How does a binder hold a helical surface that is rich in acids and amides, yet interrupted by greasy side chains and exposed backbone? Polar groups that give up water need new partners, and nonpolar ones need a close fit. That is the problem a 113-residue nanobody faces on this dehydrogenase from Bacterioplanes sanyensis.

The target sequence: MSYVLTSRTQYHVELLQQLQQRLQKASEVVPAATLEALEEIIVALQHQQPHAHELGQDWLSTLATHQPQLVPAIERDLFWFFGGSCLHTLTDEEIESFQQLDEQADEAEQAGQPFDRTAVRKALLSR

The starting nanobody: DVQLQASGGGSVQAGGSLRLSCVASQNIFEKNVSGWYRQVPGSQRERVALIHGGSTDYAGSVEGRFTISRDNAKNSIYLQMNNLKPEDSAVYYCRAYYGQVYWGQGTQVTVSS

Modelled complex:
């Protein structure tokens, strides 16, 4: 197991990469600066840079404020992952589910057990 | 199991300040989302402020006037409320997640014009 990225961080990097693909297909309505900033966040997370979460938090909160038409294209997980002012976008029920998801992930890690984040997420958020 | 005790409410004139405190029976605030909610009779509770790790979020109606903070050594979160308005009058509740959701008992804030 690599010490470069946690499985939690790797999962969210994949969500950001999927978001990047969706936004690139909509390039006529997405400013180039928005796409450049998203690439910076992905790279910062992949290199475990200490400012990566601040970059993502600022990016998402600014995007939710100034380009709310793009919010439906963004997985809710990312608002939880970056936290802070991004939590404004989430309902209390979503926050509870994501907190529970991370607790179950932590429990599995402490037990040395595999954790299927996609499957557990689906079960918790469909409630 | 986990107990949350909210305090610091009272009556003030508009423009005044109050500081709410919420003390937990054990260390739950450091790694878990927590915050302050308020309720006016006949309405649903509304989210006022959240704190999670080193980051905060506020309802638009209180941003710039209210500040949430945490003191891990005292197992406490706080809400500093400045420039209070009559529409801030409500019962204020602290809320925290720790395996499940816990609510403190409310503390009344009354702001007279």
């Amino acid at each position: 197991m690599s010490y470069v990225l946690t499985s939690r961080t790797q999962y969210h990097v994949e969500l950001l990469q999927q978001l990047q693909q969706r936004l690139q297909k909509a390039s006529e309505v997405v400013p180039a600066a928005t796409l450049e900033a998203l690439e910076e966040i992905i790279v910062a997370l992949q290199h475990q840079q200490p400012h990566a979460h601040e970059l993502g938090q600022d990016w998402l909160s600014t995007l939710a404020t100034h380009q709310p038409q793009l919010v439906p294209a963004i997985e809710r997980d990312l608002f939880w992952f970056f936290g802070g002012s991004c939590l404004h976008t989430l309902t209390d029920e979503e926050i509870e589910s994501f907190q529970q998801l991370d607790e179950q992930a932590d429990e599995a890690e402490q037990a040395g057990q595999p954790f299927d984040r996609t499957a557990v997420r689906k079960a918790l958020l469909s409630r | 199991d986990v107990q949350l005790q909210a305090s610091g409410g009272g009556s003030v004139q508009a423009g005044g300040s109050l500081r709410l405190s919420c003390v937990a029976s054990q260390n739950i605030f450091e790694k878990n989302v927590s915050g302050w909610y308020r309720q006016v009779p006949g309405s649903q509770r509304e989210r006022v402020a959240l704190i999670h790790g080193g980051s905060t979020d506020y309802a638009g109606s209180v941003e710039g006037r209210f500040t949430i903070s945490r003191d891990n050594a005292k197992n406490s979160i706080y809400l500093q409320m400045n420039n209070l308005k009559p529409e801030d009058s409500a019962v204020y509740y602290c809320r925290a997640y720790y395996g499940q959701v816990y609510w403190g008992q409310g503390t009344q804030v009354t702001v007279s014009s």

Every structure and every shift in binding here comes from computation, not experiment. Numbering runs sequentially along each chain, with no antibody scheme. All mutations are in the nanobody, and each variant is compared with the baseline, the best design so far.

What happens with N32H in CDR1 and S55V in CDR2?

Result: The variant scores below the baseline. Binder Asn32 hydrogen-bonds to target Gln99, whereas histidine lies against Gln99 and bonds to target Glu103. Binder Tyr97 loses its own bond to Glu103, so the two may compete for that acid. Binder Val55 rests more firmly on target Gly84 than serine does, but the pair is dropped.

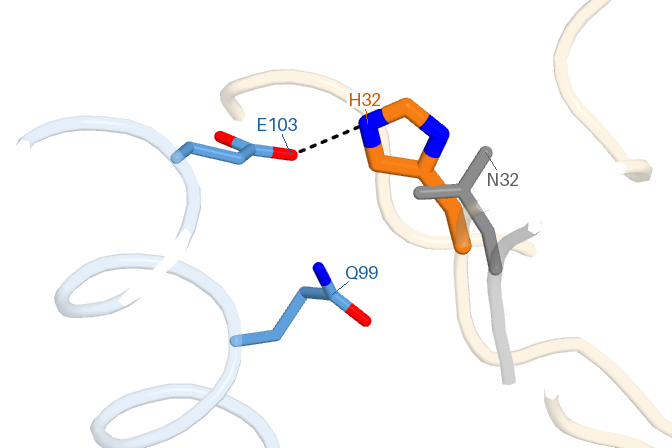
N32H beside target Gln99 and Glu103, with the old side chain gray, the new one orange and target residues blue. Dashes in these pictures mark polar contacts in a single prediction; a bond that most other predictions lack is treated as absent in the text.

How do V33K in CDR1 and A59V in CDR2 fare?

Result: They score far below the baseline, with no reliable placement of the nanobody. Binder Val33 sits against target Ile95 and bonds through its backbone to Gln99, while binder Ala59 only grazes target His88. A long, charged lysine plausibly suits Ile95 poorly, though either mutation could be responsible.

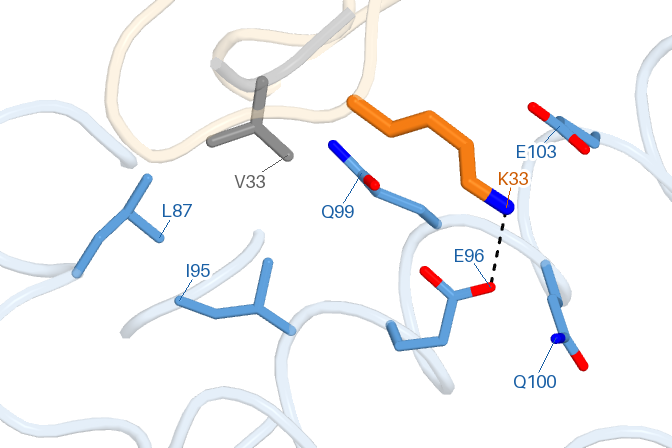
V33K among target Leu87, Ile95 and Gln99.

What about L50F in CDR2 with Y98L in CDR3?

Result: This pair falls far below the baseline and yields no trustworthy complex. Binder Leu50 makes a nonpolar contact with target Leu87, where a rigid ring may not fit. Binder Tyr98 has no lasting contact with the target, so any effect there is probably indirect.

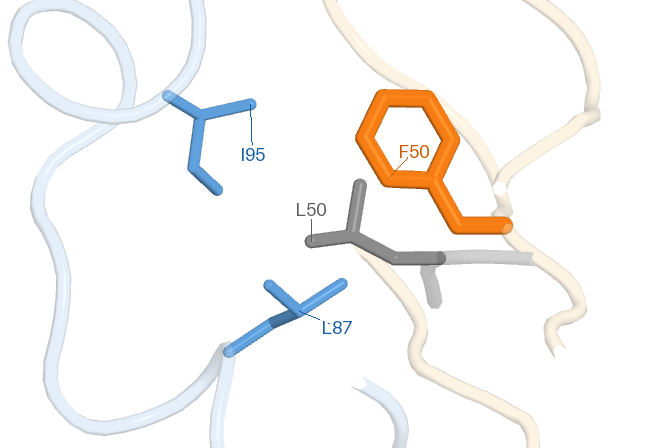
L50F near target Leu87 and Ile95.

Where do N32L and Y97F, in CDR1 and CDR3, leave the design?

Result: It scores far below the baseline, and its position on the target is uncertain. Binder Asn32 bonds to target Gln99, and binder Tyr97 lies along target Gln99, Gln100 and Glu103, bonding to the last. Neither new side chain can hydrogen-bond, which may leave this polar stretch short of partners.

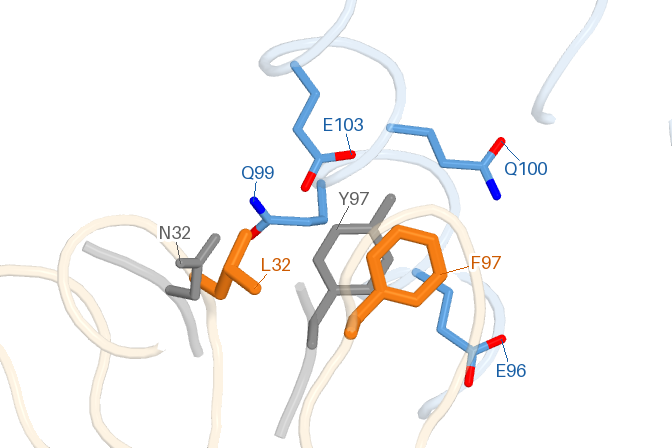
Y97F and N32L beside target Gln99, Gln100 and Glu103.

What comes of N32D with Y58H in CDR2?

Result: The variant scores above the baseline and replaces it. Binder Asp32 gives up the bond to target Gln99, and binder His58 only brushes target His88, as tyrosine does. The gains lie elsewhere: binder Lys31 forms a salt bridge with target Asp106, and binder Val33 settles against target Trp80 and Gln99. Binder Arg47 and Asp57 lose their bonds to the His88 backbone, however, so the contacts offer no simple explanation.

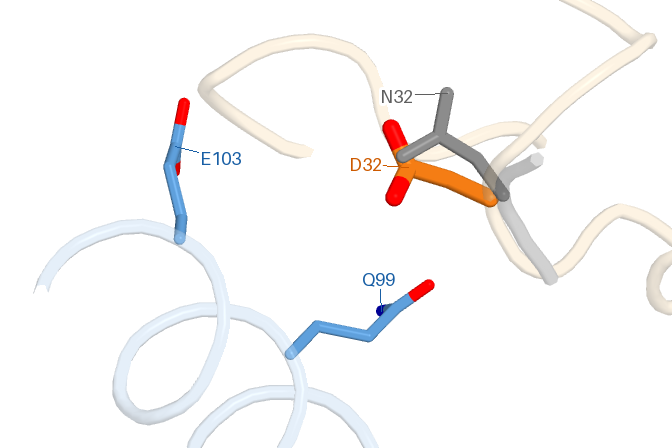
N32D near target Gln99 and Glu103.

How does this baseline take L50W, S55G and Y97F?

Result: The score lands far below it, without a dependable binding geometry. Binder Leu50 lightly touches target Leu87 and Ile95, and binder Ser55 skims target Gln57 and Gly84. Tryptophan may crowd the first spot and glycine loosen the second, while binder Phe97 cannot keep tyrosine's bond to target Glu103. Their effects cannot be separated.

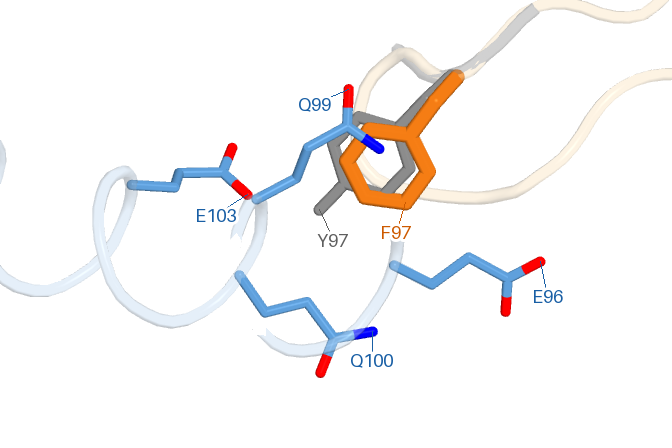
Y97F by target Glu96, Gln99, Gln100 and Glu103, with the variant overlaid on the earlier design's pose.

What follows from D32N, H52K and G99R, one in each CDR?

Result: Together they score above the baseline, and all are carried forward. Binder Asn32 recovers its bond to target Gln99. Binder His52 simply rests on target Trp80, whereas lysine lies along Trp80 and Leu87 and bonds to the Trp80 backbone, despite the nearby positive charge of target Arg8. Binder Arg99 turns glycine's glancing contact with target Glu103 into a backbone hydrogen bond and adds a salt bridge to Glu107.

Binder Ser55 and Asp57 also gain bonds to the backbone of target Gly84 and His88, respectively. These gains seem to outweigh the loss of binder Lys31's salt bridge and Tyr97's bond to Glu103.

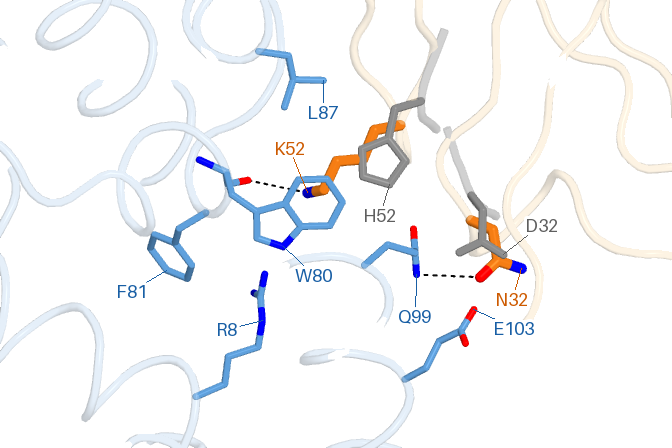
H52K and D32N with target Arg8, Trp80, Leu87 and Gln99.

What is the effect of D57E in CDR2 with R99G?

Result: This variant scores far below the baseline, and no convincing complex emerges. Binder Asp57 nestles against target Ser85 and His88, bonding to the histidine's side chain and backbone. Glutamate keeps the charge but may overreach. Binder Gly99 also forfeits the salt bridge to target Glu107, so the blame may be shared.

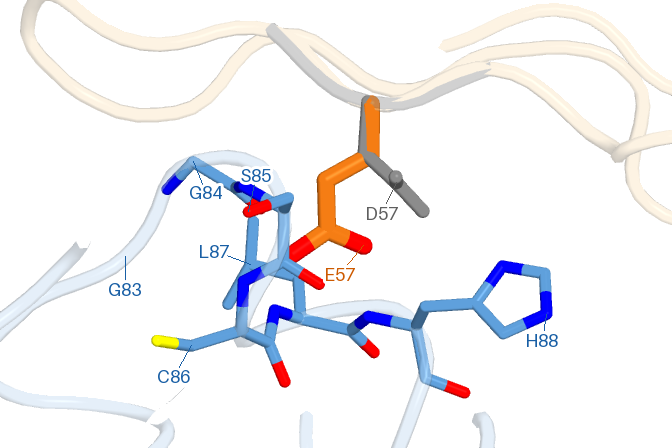
D57E near target Ser85 and His88, with the variant overlaid on the earlier design's pose.

How do R95Q, Y97E and V101T, all in CDR3, turn out?

Result: They come in far below the baseline. Binder Arg95 forms a salt bridge with target Glu96, binder Val101 leans on that acid, and binder Tyr97 spans the helix from Glu96 to Glu103. None of the replacements holds a stable contact, the nanobody shifts, and binder Lys52 loses its bond to target Trp80. Making the loop more negative beside an acidic helix is a likely cause.

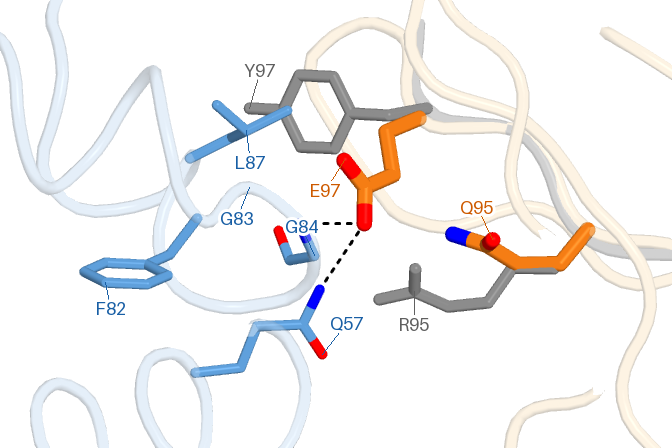
Y97E and R95Q with target Gln57, Gly84 and Leu87, the old binder overlaid on the new pose.

And K52V with S55Y, both in CDR2?

Result: The pair scores far below the baseline and cannot be placed with confidence. Valine lacks the reach and the amine that let binder Lys52 bond to the backbone of target Trp80. Tyrosine may be too bulky where binder Ser55 bonds to the backbone of target Gly84.

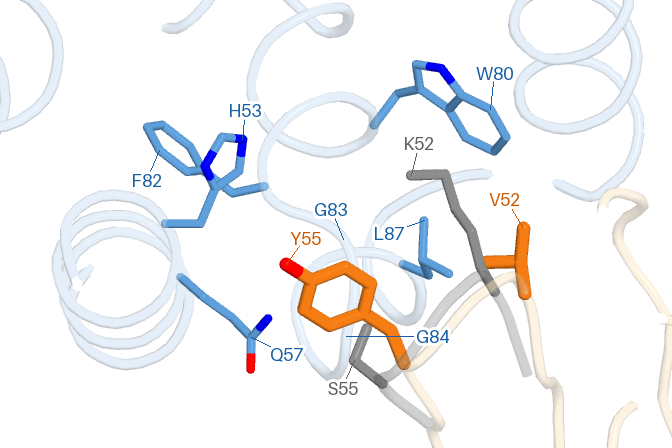
S55Y and K52V near target Trp80, Gly84 and Leu87.

What do H58L and Y97V do?

Result: They score above the baseline and become part of it. Binder Leu58 stays as marginal to target His88 as histidine is. Binder Val97 keeps tyrosine's contacts with target Glu96 and Gln99 but withdraws from Gln100 and Glu103. Binder Asn32 switches its bond from Gln99 to Glu103, and binder Arg99 adds a backbone bond to Gln100, although binder Arg95 loses its salt bridge to Glu96. The smaller residue may make room for its neighbors, but Leu58 could contribute too.

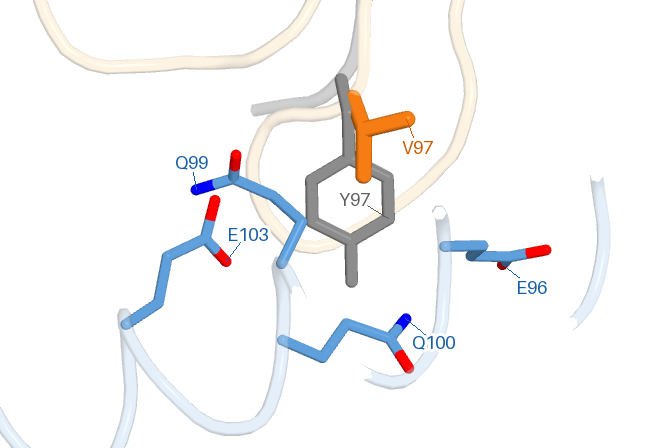
Y97V against target Glu96, Gln99, Gln100 and Glu103.

Where does the combination of D57E, L58Y and R99G stand?

Result: It scores far below the baseline, and the nanobody binds differently in the model. Binder Glu57 leaves aspartate's place at target His88 and ends up near Glu96, acid beside acid. Binder Tyr58 loses even leucine's faint contact. Binder Gly99 bonds through its backbone to target Arg8 and His53, instead of Gln100 and Glu103. Two separate footholds seem to be lost together.

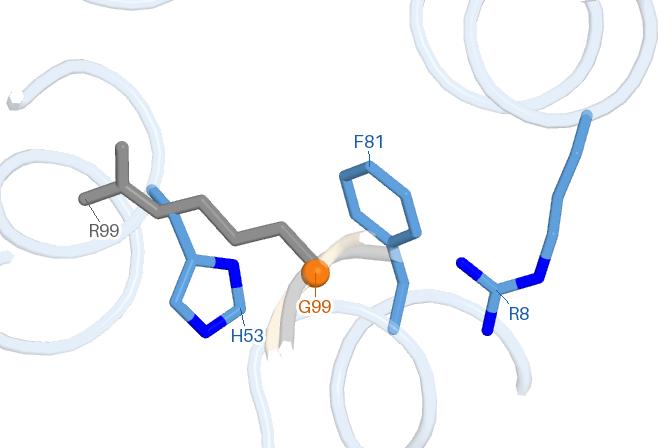
R99G with target Arg8, His53 and Phe81, the old binder overlaid on the new pose.

What if K52H and V97Y bring back two starting residues?

Result: The variant scores below the baseline. Binder His52 still touches target Trp80 but lacks lysine's backbone bond and Leu87 contact. Binder Tyr97 regains target Gln100, binder Arg95 regains its salt bridge, and binder Asn32 turns from target Glu103 back to Gln99. Binder Val33 loses its snug fit with Trp80 and Gln99. The restored salt bridge apparently cannot cover the losses.

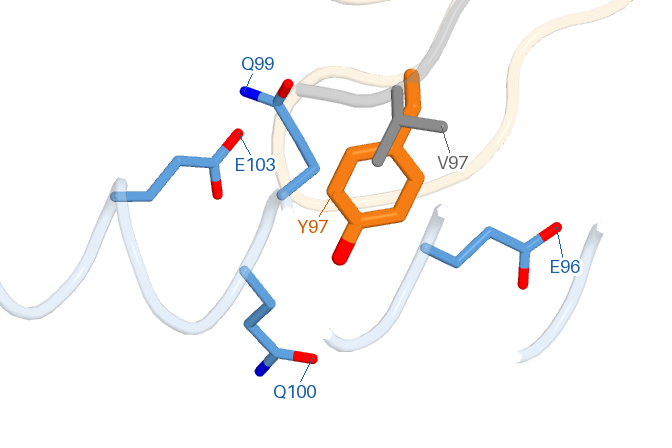
V97Y beside target Glu96, Gln99, Gln100 and Glu103.

How do N32F and R95T compare?

Result: Their score is far below the baseline. Binder Phe32 lies against target Gln99 and Glu103 but cannot make asparagine's bond to the acid. Binder Thr95 loses arginine's slight contact with target Asp92 and Glu96. Even without a salt bridge, that positive charge may matter near these acids.

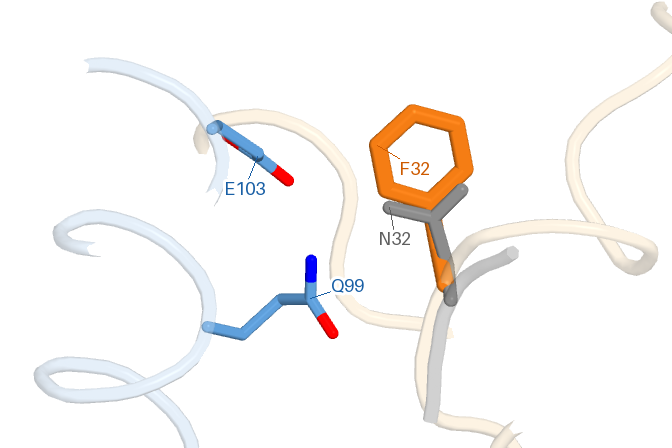
N32F beside target Gln99 and Glu103.

What happens when V33F, K52W and S55H introduce rings?

Result: The design scores far below the baseline, with no credible docked arrangement. Binder Val33 fits among target Trp80, Ile95 and Gln99, while binder Lys52 and Ser55 bond to the target backbone at Trp80 and Gly84. Bulkier side chains may crowd these close approaches.

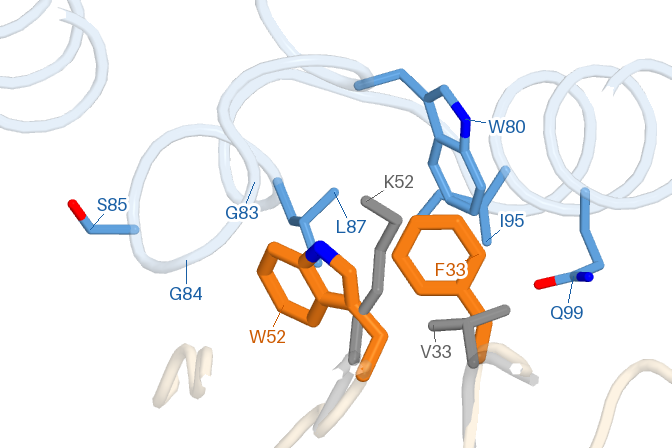
V33F and K52W near target Trp80, Leu87 and Ile95, with the variant overlaid on the earlier design's pose.

What about the flexible side chains of N32K, L50M and K52M?

Result: This set scores far below the baseline. Binder Lys32 touches target Gln99 but, despite its charge, misses asparagine's bond to Glu103. Binder Met50 trades target Leu87 for Ile95. Binder Met52 keeps the Trp80 contact but loses Leu87 and the backbone bond, and binder Asp57 loses its bond to the backbone of target His88. Flexibility seems a poor substitute for well-placed polar groups.

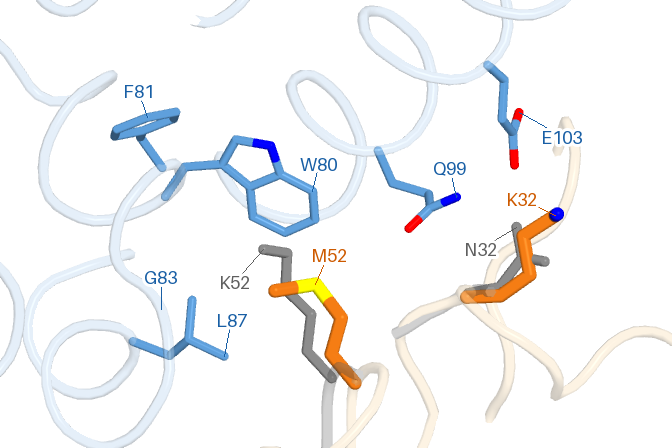
K52M and N32K with target Trp80, Leu87, Gln99 and Glu103.

How does the design respond to N32Y, D57Y and R99G?

Result: It scores far below the baseline. Binder Tyr32 covers target Gln99 and Glu103 without asparagine's hydrogen bond. Binder Tyr57 still bonds to target His88 but loses aspartate's hold on its backbone and on Ser85. Binder Gly99 keeps the backbone bonds to target Gln100 and Glu103, so arginine's distinctive contribution appears to be the lost salt bridge to Glu107.

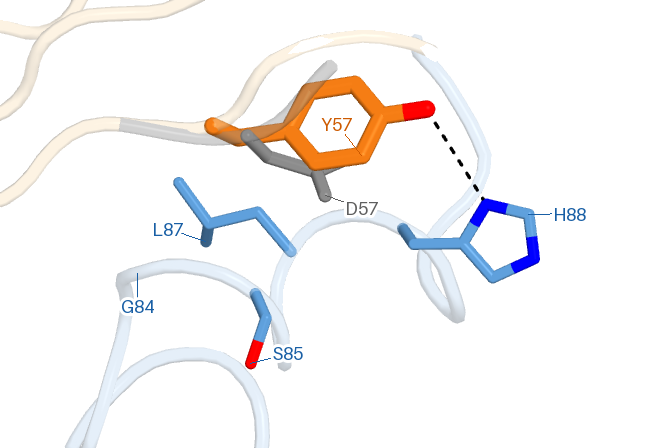
D57Y near target Gly84, Ser85, Leu87 and His88.

The best design overall carries H52K, Y58L, Y97V and G99R, with Asn32 restored. It scores far above the start, and its interface is predicted with confidence.

Its sequence: DVQLQASGGGSVQAGGSLRLSCVASQNIFEKNVSGWYRQVPGSQRERVALIKGGSTDLAGSVEGRFTISRDNAKNSIYLQMNNLKPEDSAVYYCRAVYRQVYWGQGTQVTVSS

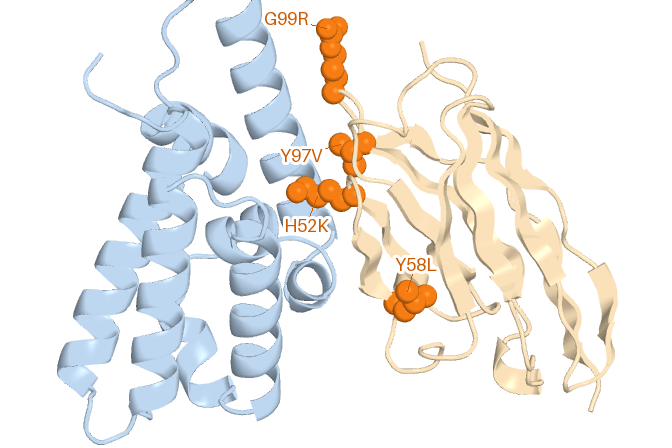
The final complex, with the target pale blue, the binder pale orange and side chains that differ from the start as orange spheres.

So what does this target want? The predictions favor compact nonpolar residues, binder Val33 and Leu50, against target Trp80, Leu87 and Ile95. They favor precise hydrogen bonds nearby: binder Lys52 to the Trp80 backbone, Ser55 to the Gly84 backbone, and the short acid Asp57 to His88. The framework's Tyr37 and Arg47, never mutated here, hold target Asp92, and Arg47 also bonds to the backbone of target Leu87 and Leu90.

Along the acidic helix, the models prefer binder Asn32 at target Gln99 and Glu103, small Val97 and Val101 against Glu96, and positive charge from binder Arg95 and Arg99, the latter reaching Glu107. They disfavor rings at binder positions 32, 33, 50, 52 and 55, longer residues at 57, and a more negative CDR3. Because every variant combines mutations, these preferences remain inferences about individual residues.